# Reading a nanobody's interface with a Fusobacterium thioesterase

The target is a thioesterase family protein from Fusobacterium, possibly a single domain of it, and the binder is a 117-residue nanobody. The structures and outcomes described here are computed predictions, plausible but untested by experiment.

Target sequence: MKDGLKEGMKLTHTKIVGSEETAAKIASGTLEVYGTPYLVAFMEKTSLDIVAPFLDENESTVGIAMNMKHLRANKVGDEISCESTLVKIEGRKLTFEVKAMYKDIVIGEGVHERFVIDVNKFLSKLN

Starting nanobody: QVQLVESGGGLVQPGGSLRLSCAASRSLSDFWLVGWYRQAPGKERESVASHLDSDKTFYADSVKGRFTISRDNAKNTVYLQMNSLKPEDTAVYYCTTAPKGTTDLSWGQGTQVTVSS

Here is the predicted structure of the unmutated complex.
Amino acid sequence: MKDGLKEGMKLTHTKIVGSEETAAKIASGTLEVYGTPYLVAFMEKTSLDIVAPFLDENESTVGIAMNMKHLRANKVGDEISCESTLVKIEGRKLTFEVKAMYKDIVIGEGVHERFVIDVNKFLSKLN
Amino acid sequence: QVQLVESGGGLVQPGGSLRLSCAASRSLSDFWLVGWYRQAPGKERESVASHLDSDKTFYADSVKGRFTISRDNAKNTVYLQMNSLKPEDTAVYYCTTAPKGTTDLSWGQGTQVTVSS
């Protein structure tokens, strides 16, 4: 890891809910609302982008936990945001608090954990 | 669980090209790693190319500059473009994925690539 990653670092991403990101598209329901798996992916992407500038060439992170709630539905075309805050560094383990918003309303929140790995070492240990 | 179906293998002359495809039964966004391994007769399985959810790619030294991994999220498909093929590239090629939250790999059935004159 490069120097400079610190607890308290945060990042906010915004996006428009797309027609390919609905619960109906993943066959989990009939509603044209933003699917939970896509919200989870948005939270993970926001979290990993905090750390990415500090990773060495052979390093990456793997998501090891996501404990989140999807509190509100959103329609295609809604503009949503996600803020991730790096709240704890424990060696190679990174803990993030994530909060997604629509306007001023919390639509999702949780805690996400990532682990820093050496990718070449990881790949060489797999049979 | 995920099902992985490889295609695009075959017989090709040295210097030729092939494009392997791997259709996944689930969204590629479910995986932090997608990739290709290969196993030649009498040898251990080895990593060839990997694509991470951070868009980083990793290649074995023996294939750098000749092979390119890519993905099409809309089609849930991973590709391996293999150029300048050599006899030593002859192997069964396996598509692999690792789900987010684990380091466990899932494997396809494999597709045979044979490079000979």

Residues are numbered sequentially along each chain, without an antibody numbering scheme.

In the starting design, binder residues W32, L33, Y37, S47, T103 and L105 gather around a target helix bearing F122 and L123, and L126 just beyond it. From CDR2, D53 forms a salt bridge with target R114, while F58 rests on target N58 and V119. From CDR3, K100 pairs with target E44, and G101 makes a backbone hydrogen bond to target G63.

Each design is compared with the parent sequence, meaning the best one so far. Swaps always name binder residues.

## 1. What does T102W do in CDR3?

Predicted affinity decreases. Binder T102 only grazes target V62 and G63, and with tryptophan the model cannot place the nanobody reliably. The bulky ring may disturb the loop, but the contacts do not establish a cause.

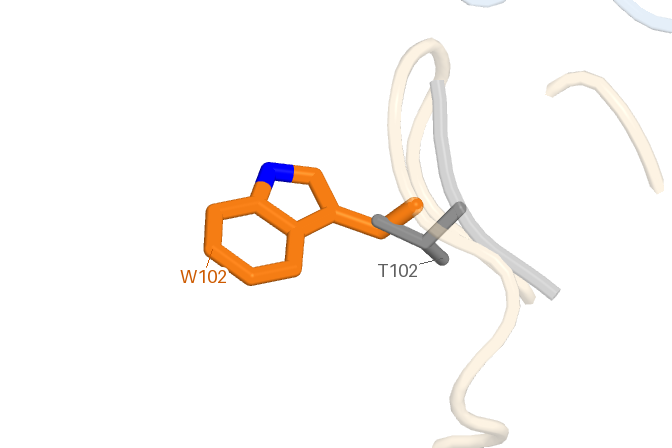
Binder swap T102W, with the old side chain gray and the new one orange; target residues, blue in these close-ups, are too distant to be drawn here. These views use one predicted model apiece and draw its polar contacts as dashes; the text follows the consensus of the predictions, so the two can differ.

## 2. How does F58S fare in CDR2?

The modelled interaction gets weaker. The binder's phenylalanine lies against target N58 and V119, and the serine variant has no dependable pose. A small polar side chain probably cannot cover the same surface.

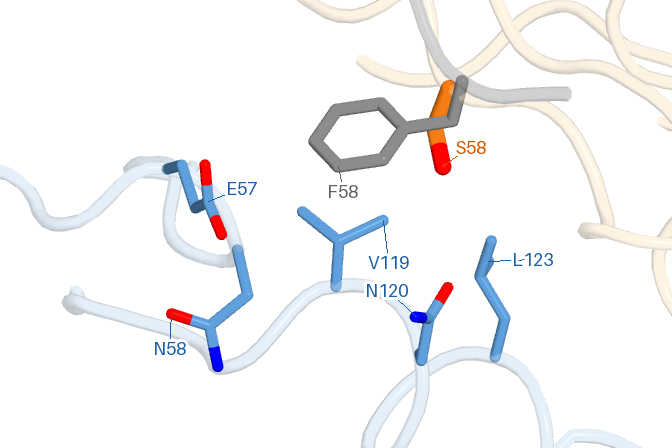
Binder swap F58S beside target N58, V119, N120 and L123.

## 3. What follows from S50G?

This swap lowers predicted affinity. Binder S50, in CDR2, has only a faint contact with target L123, and the glycine design's placement is uncertain. Glycine might loosen the backbone, although so marginal a contact explains little.

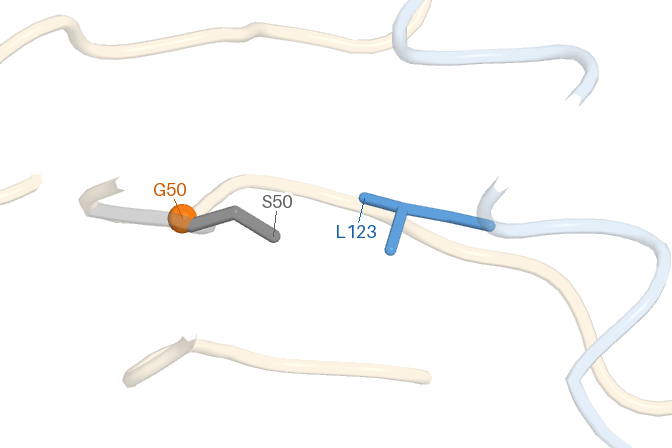
Binder swap S50G near target L123.

## 4. What happens with T102V?

Predicted affinity falls. Valine resembles threonine in shape but lacks its hydroxyl, and no reliable pose emerges. Since tryptophan also does worse, threonine's polarity may support CDR3 in a way that its light touch on target V62 and G63 does not reveal.

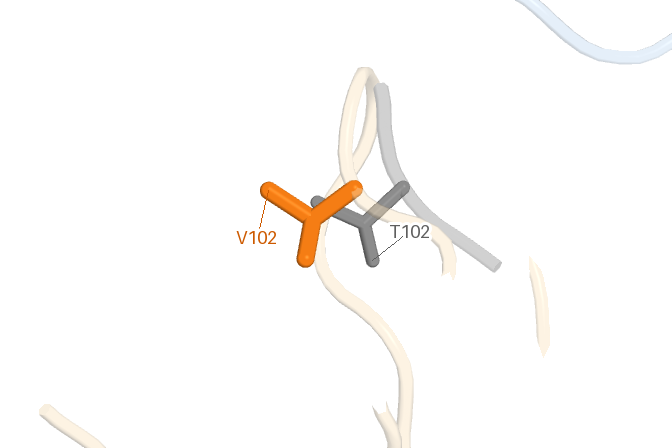
Binder swap T102V, with no target residue near enough to be drawn.

## 5. How does the design respond to L52Y?

The result is a weaker modelled interaction. Binder L52, in CDR2, just brushes target S60 and V119. Tyrosine may be too large for that space, though the model settles on no arrangement that could confirm a clash.

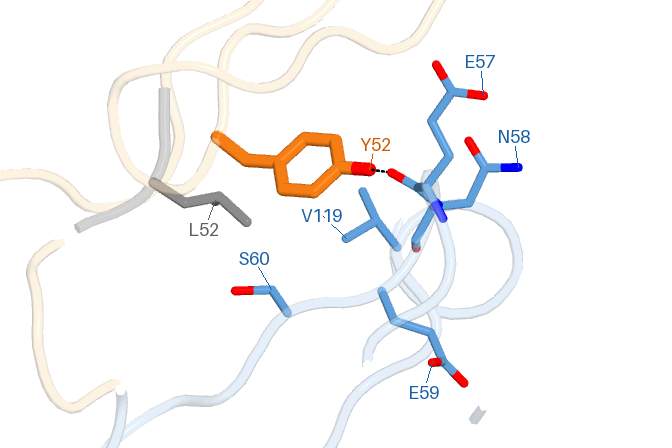
Binder swap L52Y with target E57, N58, E59, S60 and V119.

## 6. What is the effect of S54T?

Predicted affinity is about unchanged, so the parent sequence stays. Either side chain at this CDR2 position only skims target L48 and S60, and the added methyl finds little to do. Elsewhere, binder K56 loses its hydrogen bond to the backbone of target D56, and binder K100 its packing on target E44, without evident cost.

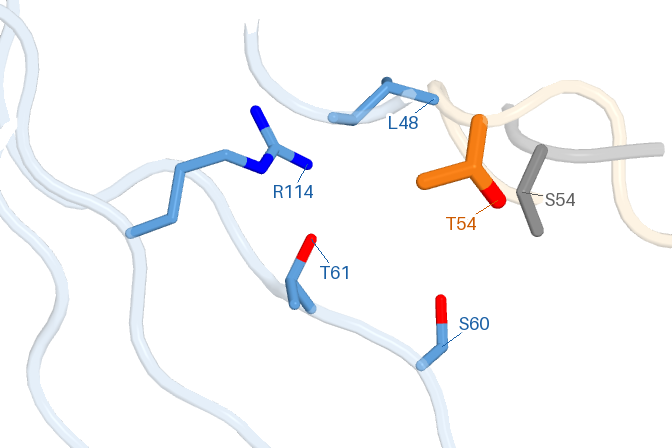
Binder swap S54T among target L48, S60, T61 and R114.

## 7. Where does F58L lead?

The modelled interaction holds roughly steady, and the swap is not kept. Leucine may preserve some of phenylalanine's hydrophobic cover over target N58 and V119, which serine could not supply. That reading is tentative, because the leucine design's pose is uncertain too.

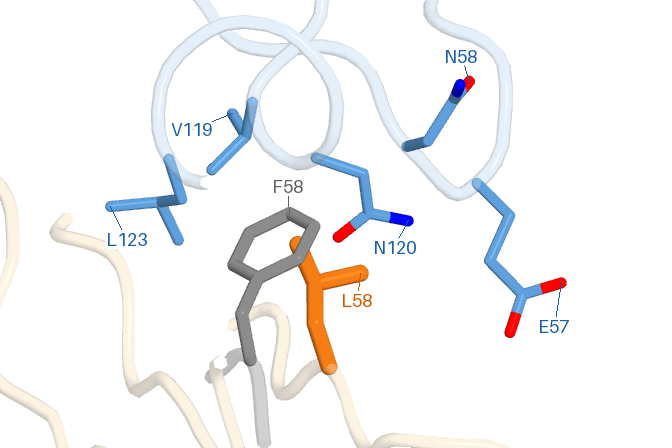
Binder swap F58L beside target N58, V119, N120 and L123.

## 8. What comes of G101F in CDR3?

Predicted affinity increases greatly, and this design becomes the parent sequence. Glycine offers only a backbone hydrogen bond to target G63. Phenylalanine gives that up and packs between V40 and E44 on a target helix and G63, I64, A65 and M66 on a target strand. The ring appears to fill a largely nonpolar hollow that glycine leaves empty.

Other contacts shift as well. Binder W32 and T103 reach target L126, and binder L33 reaches target L123. Meanwhile W32 leaves target I117, and binder K56 loses its bond to target D56.

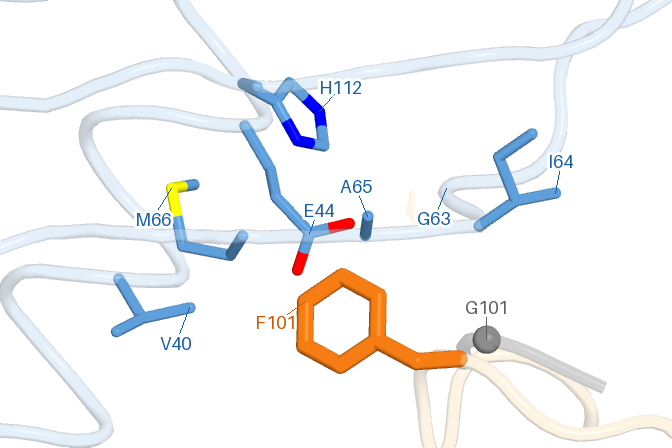
Binder swap G101F among target V40, E44, G63, I64, A65, M66 and H112.

## 9. How does L105F fare in CDR3?

The modelled interaction weakens. Leucine rests on target L126, and phenylalanine reaches target F122 as well. However, binder W32 and T103 lose contact with L126, and binder L33 with target L123. The larger ring seems to gain its contact at its neighbours' expense.

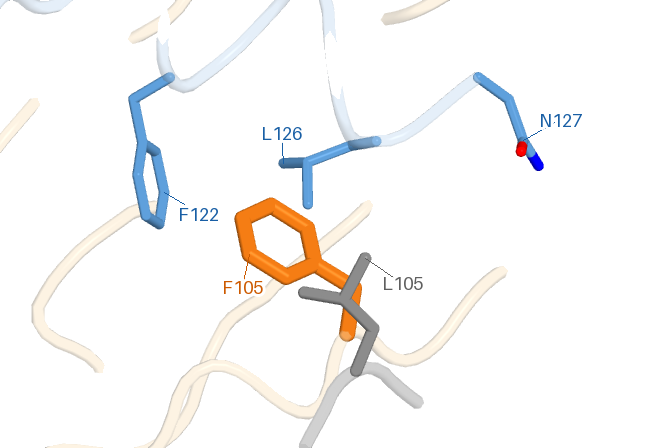
Binder swap L105F next to target F122, L126 and N127.

## 10. What does W32F do in CDR1?

Predicted affinity drops sharply. The binder's tryptophan spans target V62, F122 and L126, linking a strand to the end of the target chain. With phenylalanine, the nanobody cannot be placed with confidence. The smaller ring probably cannot bridge this broad hydrophobic patch.

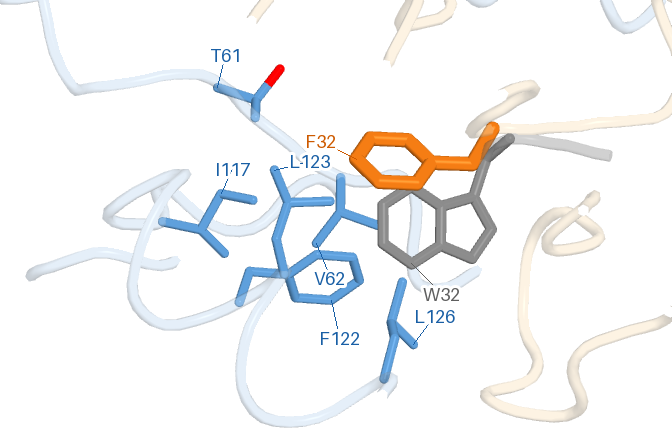
Binder swap W32F with target V62, I117, F122, L123 and L126.

## 11. What changes with K100R?

The modelled interaction gets stronger, and the swap joins G101F in the parent sequence. Like lysine, arginine packs against target E44 and forms a salt bridge with it, but it also lies against target A41. Its broad, flat guanidinium group likely covers more of the helix while preserving the charge pairing.

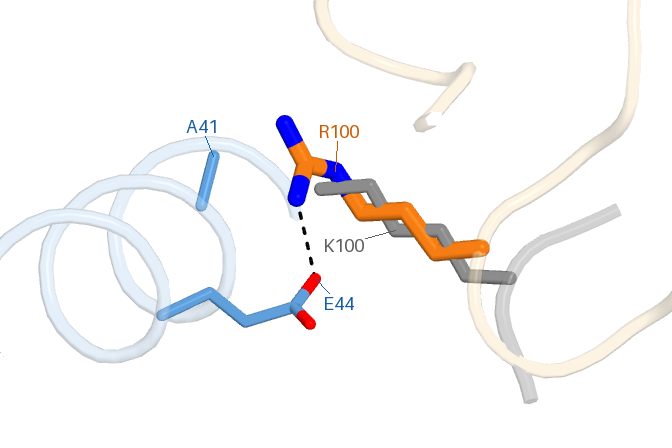
Binder swap K100R beside target A41 and E44.

## 12. What does L105F do alongside R100?

Predicted affinity decreases relative to the current parent sequence. Phenylalanine again adds target F122 to leucine's contact with L126, and binder Y37 now touches L126 too. Yet binder L33 again loses target L123, and binder T103 loses L126. The repeated pattern suggests that the ring disrupts a shared packing arrangement.

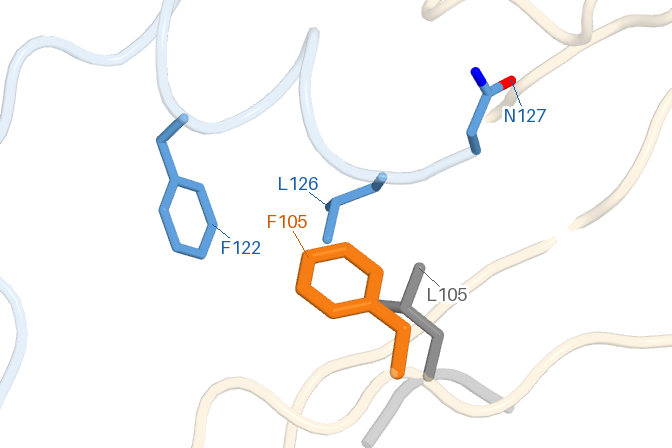
Binder swap L105F in the R100 background, with target F122, L126 and N127.

## 13. What results from S29D in CDR1?

There is little change in predicted affinity, and serine is retained. Binder S29 sits against target Y38, whereas aspartate makes no lasting contact. Elsewhere, binder S54 gains a hydrogen bond to target S60, binder K56 packs on target E59, and binder F58 trades target N58 for N120. These shifts may offset the loss, or the Y38 contact may simply matter little.

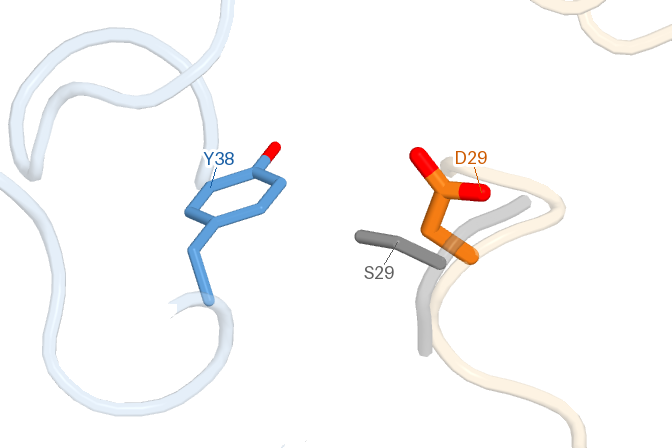
Binder swap S29D near target Y38.

## 14. How does R100D play out?

The modelled interaction becomes much weaker. Arginine packs on target A41 and E44 and pairs with the latter's negative charge, while the aspartate design yields no trustworthy pose. A short acidic side chain would forfeit the salt bridge and probably repel E44, consistent with both lysine and arginine faring better here.

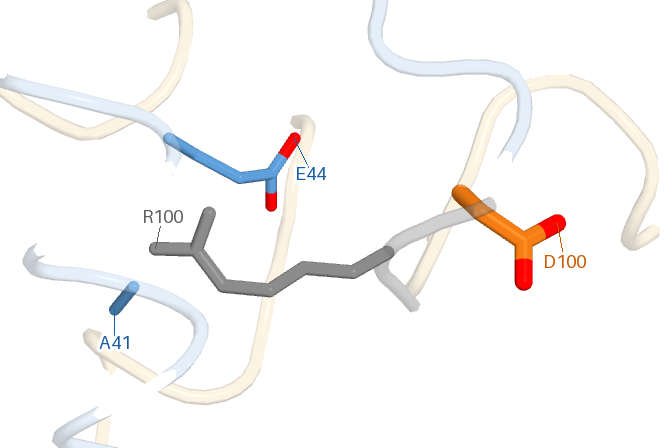
Binder swap R100D, laid onto the earlier design's pose, beside target A41 and E44.

## 15. What happens with F101Q?

Predicted affinity goes down. Glutamine still packs on target G63 and A65, and it makes hydrogen bonds to target E44 and the backbone of I64 and A65. It loses the ring's packing on V40, E44, I64 and M66. The polar bonds apparently cannot replace that nonpolar cover, perhaps because burying an amide means stripping away its water.

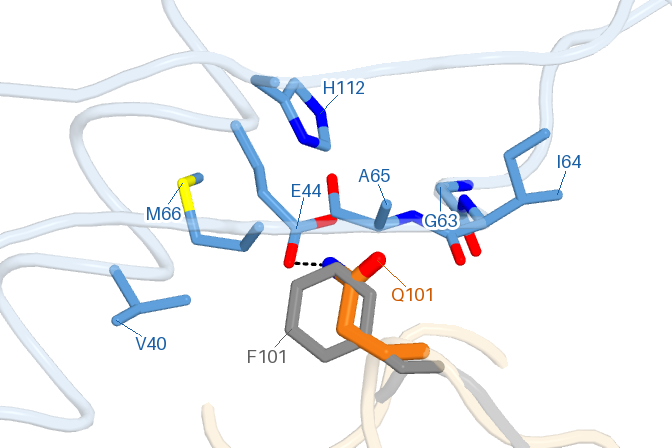
Binder swap F101Q among target V40, E44, G63, I64, A65, M66 and H112.

## The resulting design

The best design carries G101F and K100R. Its predicted affinity is far higher than that of the starting nanobody, and confidence in its modelled interface is moderate.

Final nanobody: QVQLVESGGGLVQPGGSLRLSCAASRSLSDFWLVGWYRQAPGKERESVASHLDSDKTFYADSVKGRFTISRDNAKNTVYLQMNSLKPEDTAVYYCTTAPRFTTDLSWGQGTQVTVSS

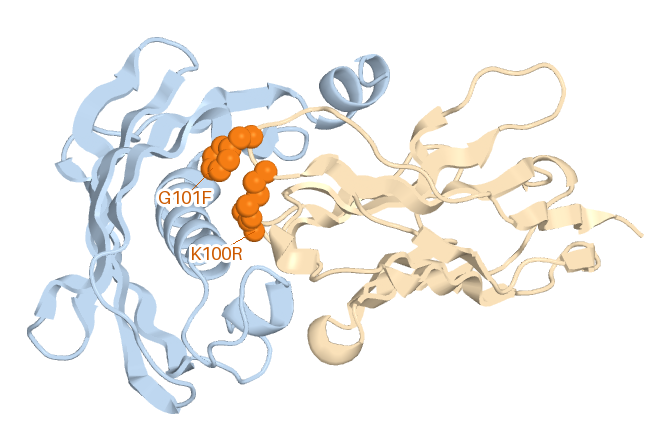
The whole final complex, with the target pale blue, the binder pale orange and the side chains that differ from the start as orange spheres.

## What does this target want from a binder?

The predictions favor an interface carried by binder positions 32, 100 and 101. Position 101 does best with phenylalanine, an aromatic ring lying between target V40 and the strand from G63 to M66. Position 100 favors a long, positive side chain facing target E44, with arginine ahead of lysine. Position 32 favors tryptophan across target V62 and F122.

Around that core, the model prefers leucine at binder position 105 and, less certainly, a sizeable hydrophobic residue at 58. Binder D53 retains its salt bridge to target R114, although it also lies near the like-charged E44 and no swap tests it.

Above all, the predictions argue against an acid at binder position 100 or a smaller ring at 32. They also disfavor glycine or glutamine at 101, phenylalanine at 105 and serine at 58. Binder S50, L52 and T102 are best left alone on this evidence: they make little contact at the start, yet every swap tried there lowers predicted affinity.